User: The target is a phytanoyl-CoA dioxygenase family protein from Mucorales.

Target sequence: MTQLTSDHIKEFQTEGYTILHEALSPAELTMLHDEADLLGDHVMNQGYDLVRHLGCIIEPLECGYLDPPRKGAAYYKIDMKAYQDRRDQLTPGVADFLMTTVSRWAGDLLHGPSTDRSLYLLNEQYIIKPPRTSTISQFAWHRDADYYQDKEWEKELTVACWIALDDVDGDNGTVLIGSEGKGDDATQVKQIVEALAGSVVFMSSRLAHKSTGNGSSHFRRAFMPQYSSRPFLDRTSSLPLALAIPIQF

Starting minibinder: MDYEEVIEEAYDLLEEGRLSEDDQQRAFYLIHMLRNYARYSSDEDLRDEMDELAEELEDLIAEN

Here is the predicted structure of the unmutated complex.
């Protein structure tokens, strides 16, 4: 397993991002790439346009591929065992990858040398940009905290672990890195990410970033789990924003 | 920006019916916000409204 160095952790703390090149094993990459294709095919076969209807985003447990759980509502969204059982019904091994490999990276970035390792899986989504969609598959400048619906959640640092499942560059929907913060200064491009499949771009929830549209002749696939140090649960309903899965080290 | 402001701005852009270059980038931002609010809303009618607005903005962008 590729590990983050102290320089990666320092870069994340000061710049709001860091990149771990070619971090996935061939087996991990194949597993995710095949699932991206499976779910992409599913939603398109159901008559959805990936861009127009879904904004390029597919949530694996919410896209309708699996039958609704017998217990109703999203009981798996706050419990590690229930989540793992549910996720394994779709693709065995992904939950373990999220709970061990990616969670270690996220924990190191959010906690550094601290012995407090509280960590939650906040979200997971595929971001799939169809070929020849250079205009409509772009994402505007944003911070991930922009859509957190709670002022206390906006204060919490979270990390998005953007995993390239295909080689990425400015022509096929890669990430453009700005700065942490709001305003015009934060949206000045500092880096256009160019990376091989299996690379991970780690982004702070405070980092302004965008992505290009996919003008190439091929699908561009990415997988982006997100992690927080505390659960994002609505104070009234106790329902999570998306997920609030405690990670046990 | 709360979801009510996002919805109001989306309706405003749709009423204009044409997008300047700045309006296009604003439309992409509103689409991103609408999709995320819809994805995580427990209110089915509000979810449907936000998804429909995002789709209309996508159509407006594609027409320009």

Reply: Every structure and binding outcome discussed here is a computational prediction, not a measurement.

User: What does Y40→W + S41→M do to the binder?

Reply: The predicted effect is strongly negative, so the starting design remains the running best. Binder Y40, in helix 2, hydrogen-bonds to target N123 and rests against Y147, L241 and A242, while the adjacent loop residue S41 has no stable partner. The variant cannot be placed reliably on the target, so there are no new contacts to show which edit is responsible.

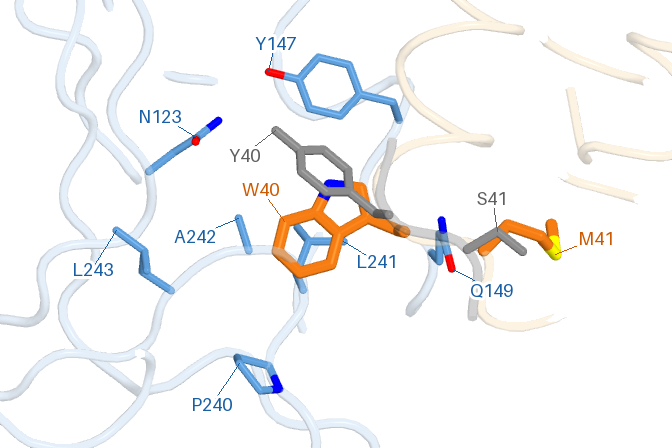
Y40→W + S41→M is overlaid on the earlier pose near target N123, Y147 and L241, with old side chains gray, new ones orange and target residues blue. These views use one predicted model apiece and draw its polar contacts as dashes; the discussion ignores those that don't recur across predictions.

User: What about E58→W + A62→E?

Reply: This pair has a positive predicted effect and becomes the running best. In helix 3, E58 touches only target R52, whereas tryptophan spreads across V51, R52 and I136 and hydrogen-bonds to the R52 backbone. Binder E62 adds a salt bridge to R52 where alanine had no lasting contact. Extra buried surface and charge pairing may both contribute.

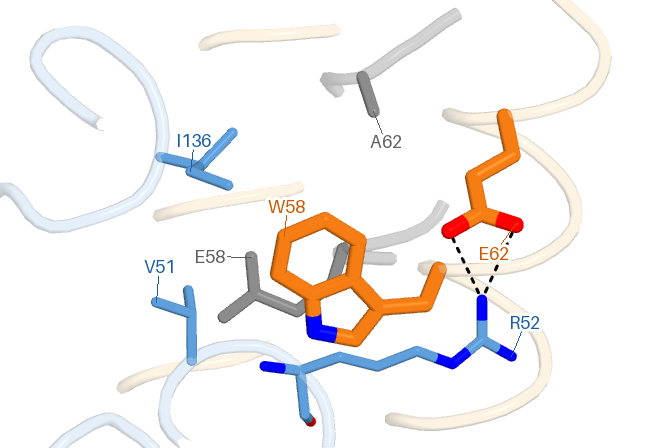
E58→W + A62→E is shown with target V51, R52 and I136.

User: And W58→R + E62→A?

Reply: The predicted effect is sharply negative, and W58 and E62 stay. Arginine still lies against target V51 and R52, but its backbone hydrogen bond goes to I136, and alanine gives up the salt bridge. Adding a positive charge beside target R52 while removing a negative one is plausibly unfavorable.

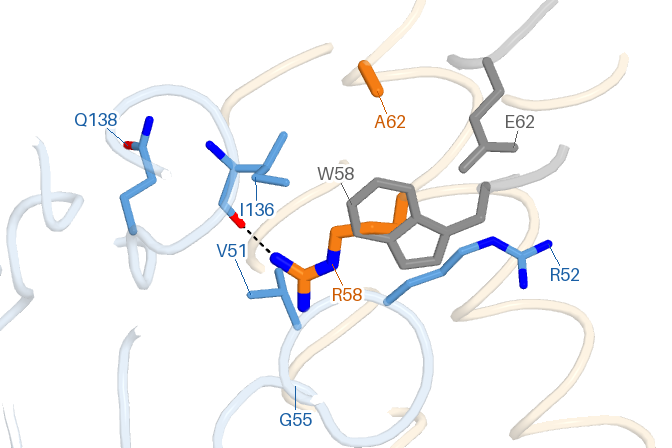
W58→R + E62→A appears beside target V51, R52 and I136.

User: How does S42→R + D59→E fare?

Reply: Its predicted effect is negative, so neither edit is kept. Binder S42 hydrogen-bonds to target D234 from a loop; arginine instead reaches L239 and the P240 backbone. In helix 3, E59 retains the charge of D59 but loses its salt bridge to target R52, suggesting that geometry matters as well as charge.

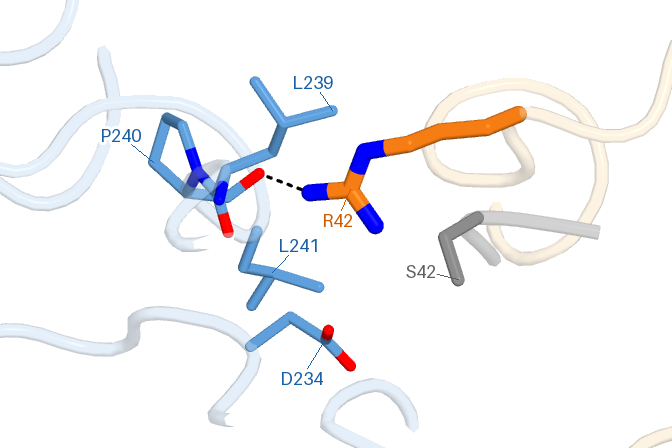
S42→R is shown near target D234, L239 and P240.

User: What happens with F28→M + Y40→S?

Reply: The predicted effect is roughly neutral, leaving the running best unchanged. In helix 2, position 28 trades target T135 and I136 for Q138. Serine loses the tyrosine's hold on target N123, Y147 and Y148, only grazing Q149 and L241. Binder Y29 gains contacts with target H142 and D146, which may compensate.

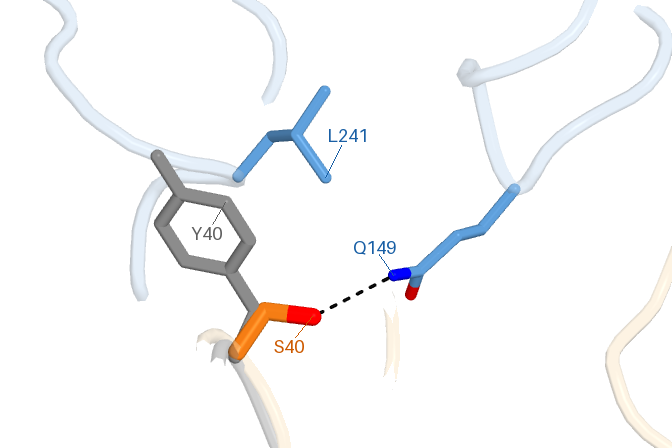
Y40→S is shown near target Q149 and L241, with the old binder overlaid on the new pose.

User: And Y29→M + R39→Y?

Reply: A strongly negative predicted effect rules out this helix 2 pair. Methionine touches target A140 as Y29 does. Binder R39 lies along target I57 and forms a salt bridge with E59; tyrosine hydrogen-bonds to that glutamate and touches A242, but has no charge. Losing the charge pair could be the cost, though neither edit is isolated.

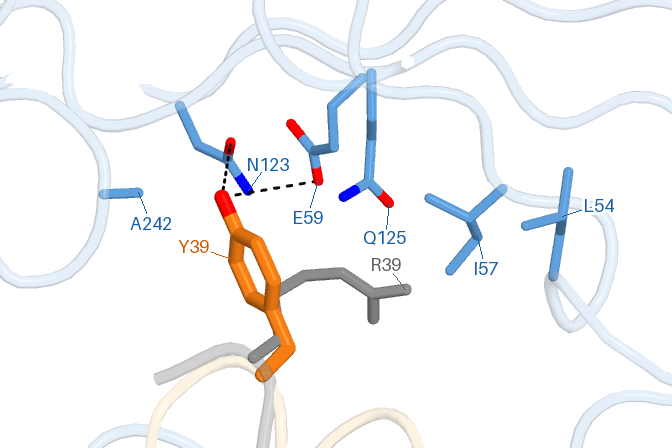
R39→Y is shown among target I57, E59 and A242.

User: What does Y40→W do by itself?

Reply: Alone, its predicted effect is positive, and it joins the running best. The tyrosine's hydrogen bond to target N123 goes, but the larger indole keeps Y147 and Y148 and also fits against L122, N123, L241 and A242. It probably fills this largely nonpolar patch better. That points to S41→M, alone or in combination with tryptophan, as the problem in the first variant.

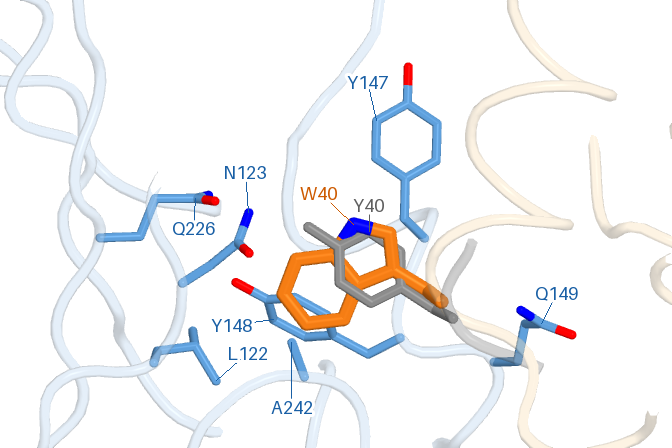
Y40→W appears with target L122, N123, Y147, Y148 and A242.

User: How about Y29→F + R39→K?

Reply: This comes out about neutral in the predictions and is not adopted. Phenylalanine extends from target A140 to Q138 and F139. In the running best, R39 now hydrogen-bonds to the backbone of target L54 and I57; lysine exchanges those bonds for a salt bridge with E59 and a hydrogen bond to N123. Another positive side chain apparently finds adequate partners here.

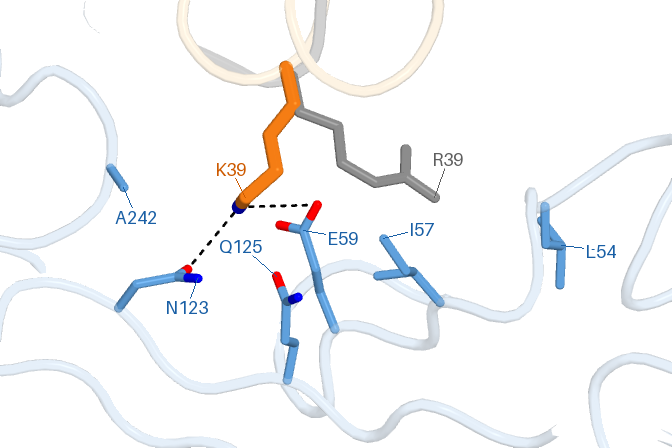
R39→K is shown with target L54, I57, E59 and N123.

User: And W58→E alone?

Reply: The predicted effect is strongly negative, so W58 stays. Glutamate still touches target R52, but loses V51, I136 and the hydrogen bond to the R52 backbone. This single edit shows the tryptophan's importance: its broad ring seems to offer something that a charge complementary to R52 cannot replace.

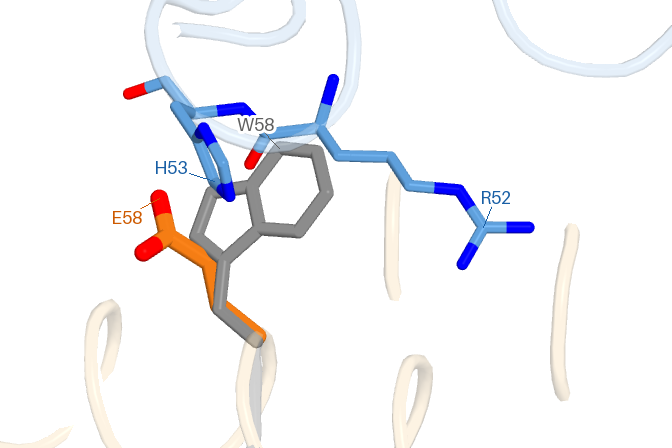
W58→E is shown beside target R52 and H53, with the old binder overlaid on the new pose.

User: What about Y37→V + W58→Y?

Reply: The variant is dropped, with a large negative predicted effect. In helix 2, Y37 contacts target D146, Y147 and Q149, with hydrogen bonds to D146 and Q149; valine merely touches Q149. Tyrosine at 58 keeps target V51 and R52 but loses I136 and the backbone bond, and binder E62 loses its salt bridge. Either site could account for the decline.

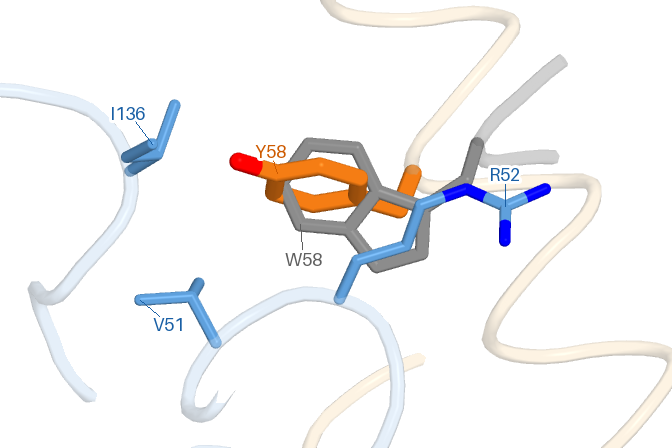
W58→Y appears against target V51, R52 and I136.

User: What comes of R39→Y + W58→E?

Reply: Again the predicted effect is strongly negative, and the running best holds. Tyrosine replaces arginine's bonds to the target backbone with hydrogen bonds to target E59 and N123, while position 58 retains only R52. Since W58→E is already very costly alone, this says little about R39→Y.

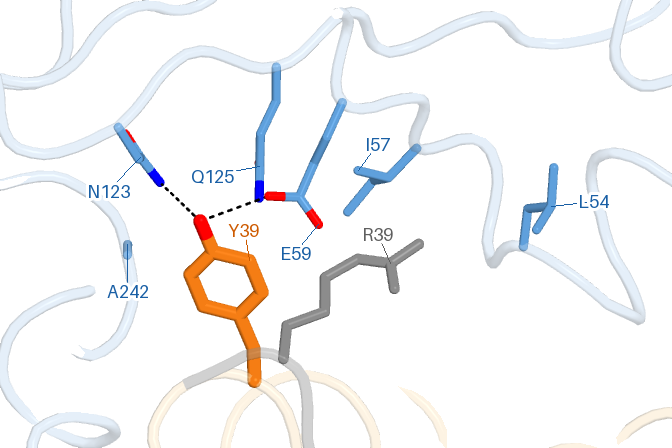
R39→Y is shown near target L54, I57, E59 and N123.

User: And R39→M + S41→Y?

Reply: Together they have a strongly negative predicted effect and are left behind. Methionine lies against target I57 and E59, but its side chain cannot donate arginine's hydrogen bonds. Where S41 only brushes target Q149, tyrosine presses against it and bonds to its backbone, while binder Y3 and Y37 lose their contacts with it. Both the missing charge and crowding at 41 are plausible causes.

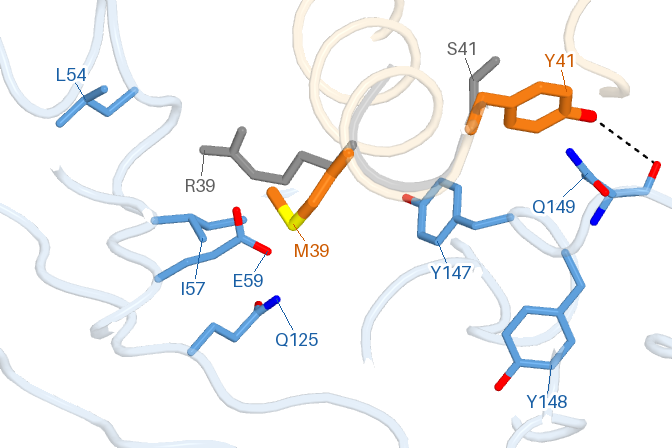
R39→M + S41→Y is shown with target L54, I57, E59 and Q149.

User: How does R39→K + E55→K compare?

Reply: It is negative in predicted effect, so the running best stands. K39 leaves the target backbone for E59, N123 and Q125. In helix 3, E55 forms a salt bridge with target R52, whereas K55 finds no stable partner. Because R39→K is tolerated in another pairing, the charge reversal at 55 is the likelier cause.

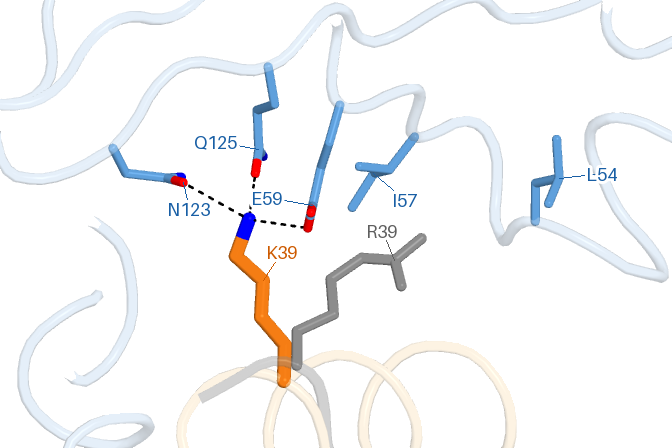
R39→K appears near target E59, N123 and Q125.

User: What about Y29→L + R35→T?

Reply: The predicted effect is essentially neutral, and neither is carried forward. Leucine keeps target A140 and adds Q138. Threonine, also in helix 2, loses the hydrogen bond from R35 to the target R52 backbone. That bond seems either dispensable or offset by the other changes.

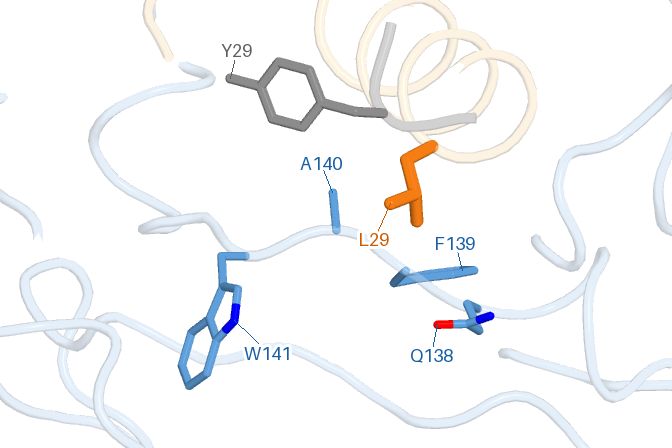
Y29→L is shown beside target Q138, F139 and A140.

User: And S42→N + E55→Y?

Reply: Here the predicted effect is negative, so S42 and E55 remain. Asparagine bonds to the target P240 backbone in place of D234, and tyrosine leans on target H53 instead of pairing with R52. Both losses echo earlier unfavorable variants, although their shares cannot be separated.

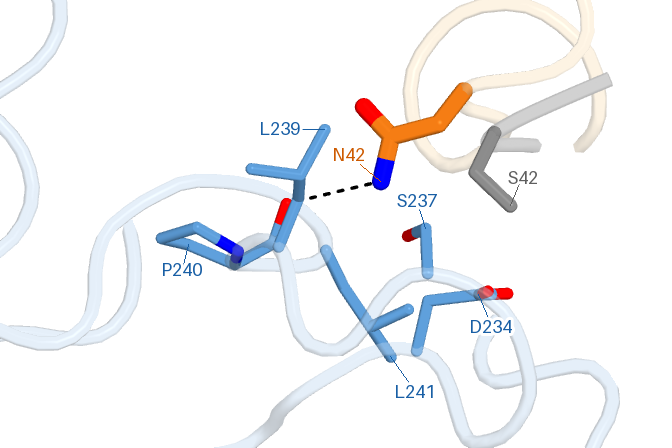
S42→N is shown with target D234 and P240.

User: What does Y29→D + Y37→H do?

Reply: The predicted effect is positive, making this the running best. Aspartate keeps target A140 and adds a hydrogen bond to Q138. Histidine gives up target D146 but retains Y147 and the bond from its own backbone to Q149. Binder H32 now bonds to the target I136 backbone instead of Y147, and binder S41 bonds to Q149. The smaller polar residues may let helix 2 settle better against these target loops, but neither earns the credit alone.

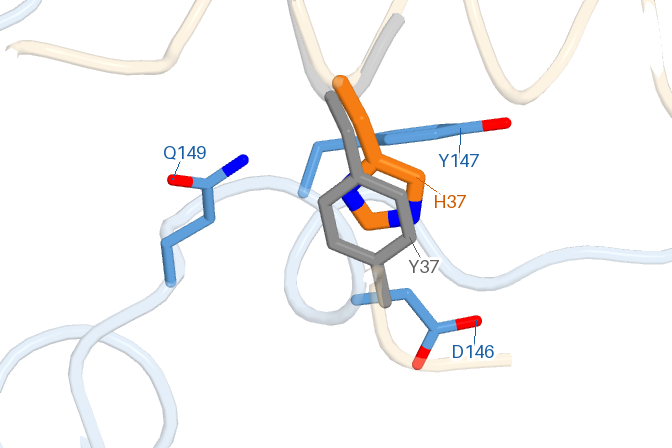
Y37→H appears beside target D146, Y147 and Q149.

User: How about W40→S + E55→Q?

Reply: That pair has a strongly negative predicted effect and is discarded. Of the broad target patch under W40, serine reaches only Y147. Uncharged glutamine loses the salt bridge and just skims target R52 and H53. Serine at 40 was tolerated in an earlier pair, but here it replaces the more favorable tryptophan and a charge pair goes too, which may explain the difference.

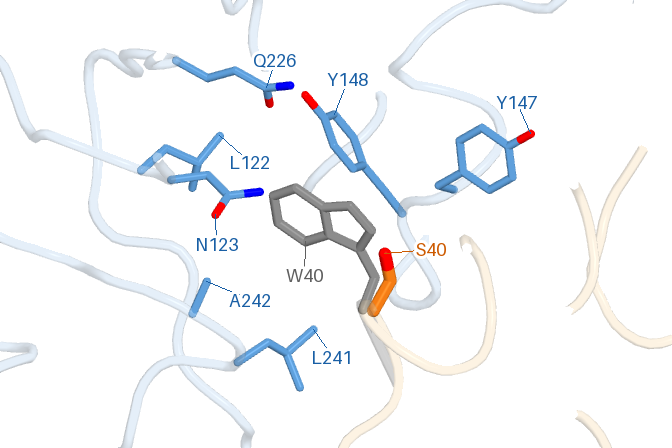
W40→S is shown among target L122, Y147, Y148, L241 and A242.

User: And M33→E + E62→T?

Reply: The predicted effect is close to neutral, so the running best is retained. In helix 2, M33 hardly reaches target A140 and Y147, whereas glutamate hydrogen-bonds to Y147. Threonine loses the salt bridge to target R52, and binder W58 loses its bond to that residue's backbone. The gain and losses may cancel, or each may be small.

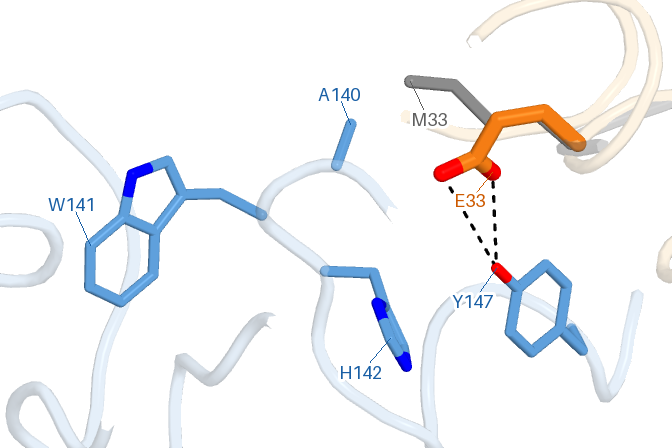
M33→E is shown near target A140, H142 and Y147.

User: Which design is best overall?

Reply: The one carrying Y29→D + Y37→H + Y40→W + E58→W + A62→E. Their combined predicted effect relative to the start is strongly positive, and the interface is modelled with confidence.

Its sequence: MDYEEVIEEAYDLLEEGRLSEDDQQRAFDLIHMLRNHARWSSDEDLRDEMDELAEELWDLIEEN

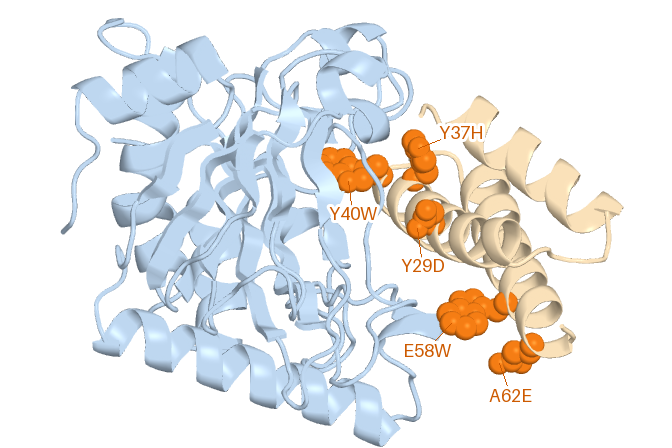
The whole complex shows the target in pale blue and the binder in pale orange, with side chains that differ from the start as orange spheres.

User: What does this target want from a binder?

Reply: The predictions favor two tryptophan anchors, each supported by a single-edit variant. Binder W40 covers the target patch around L122, Y147, Y148, L241 and A242, and W58 lies across target V51 and R52. They also favor acidic residues around R52, at binder positions 55, 59 and 62, though that evidence comes from paired edits and E62 appears replaceable in one pairing.

At binder position 39, a positive hydrogen-bond donor, arginine or lysine, suits the region around target L54, I57 and E59. D29 together with H37 is favored against the target loops bearing Q138 and Y147, and small serines at 41 and 42 reach target Q149 and D234.

The predictions disfavor variants that replace either tryptophan, remove the charge at 39 or the acid at 55, or enlarge 41 or 42. Binder positions 28, 29, 33 and 35 look more forgiving, within the pairs tried.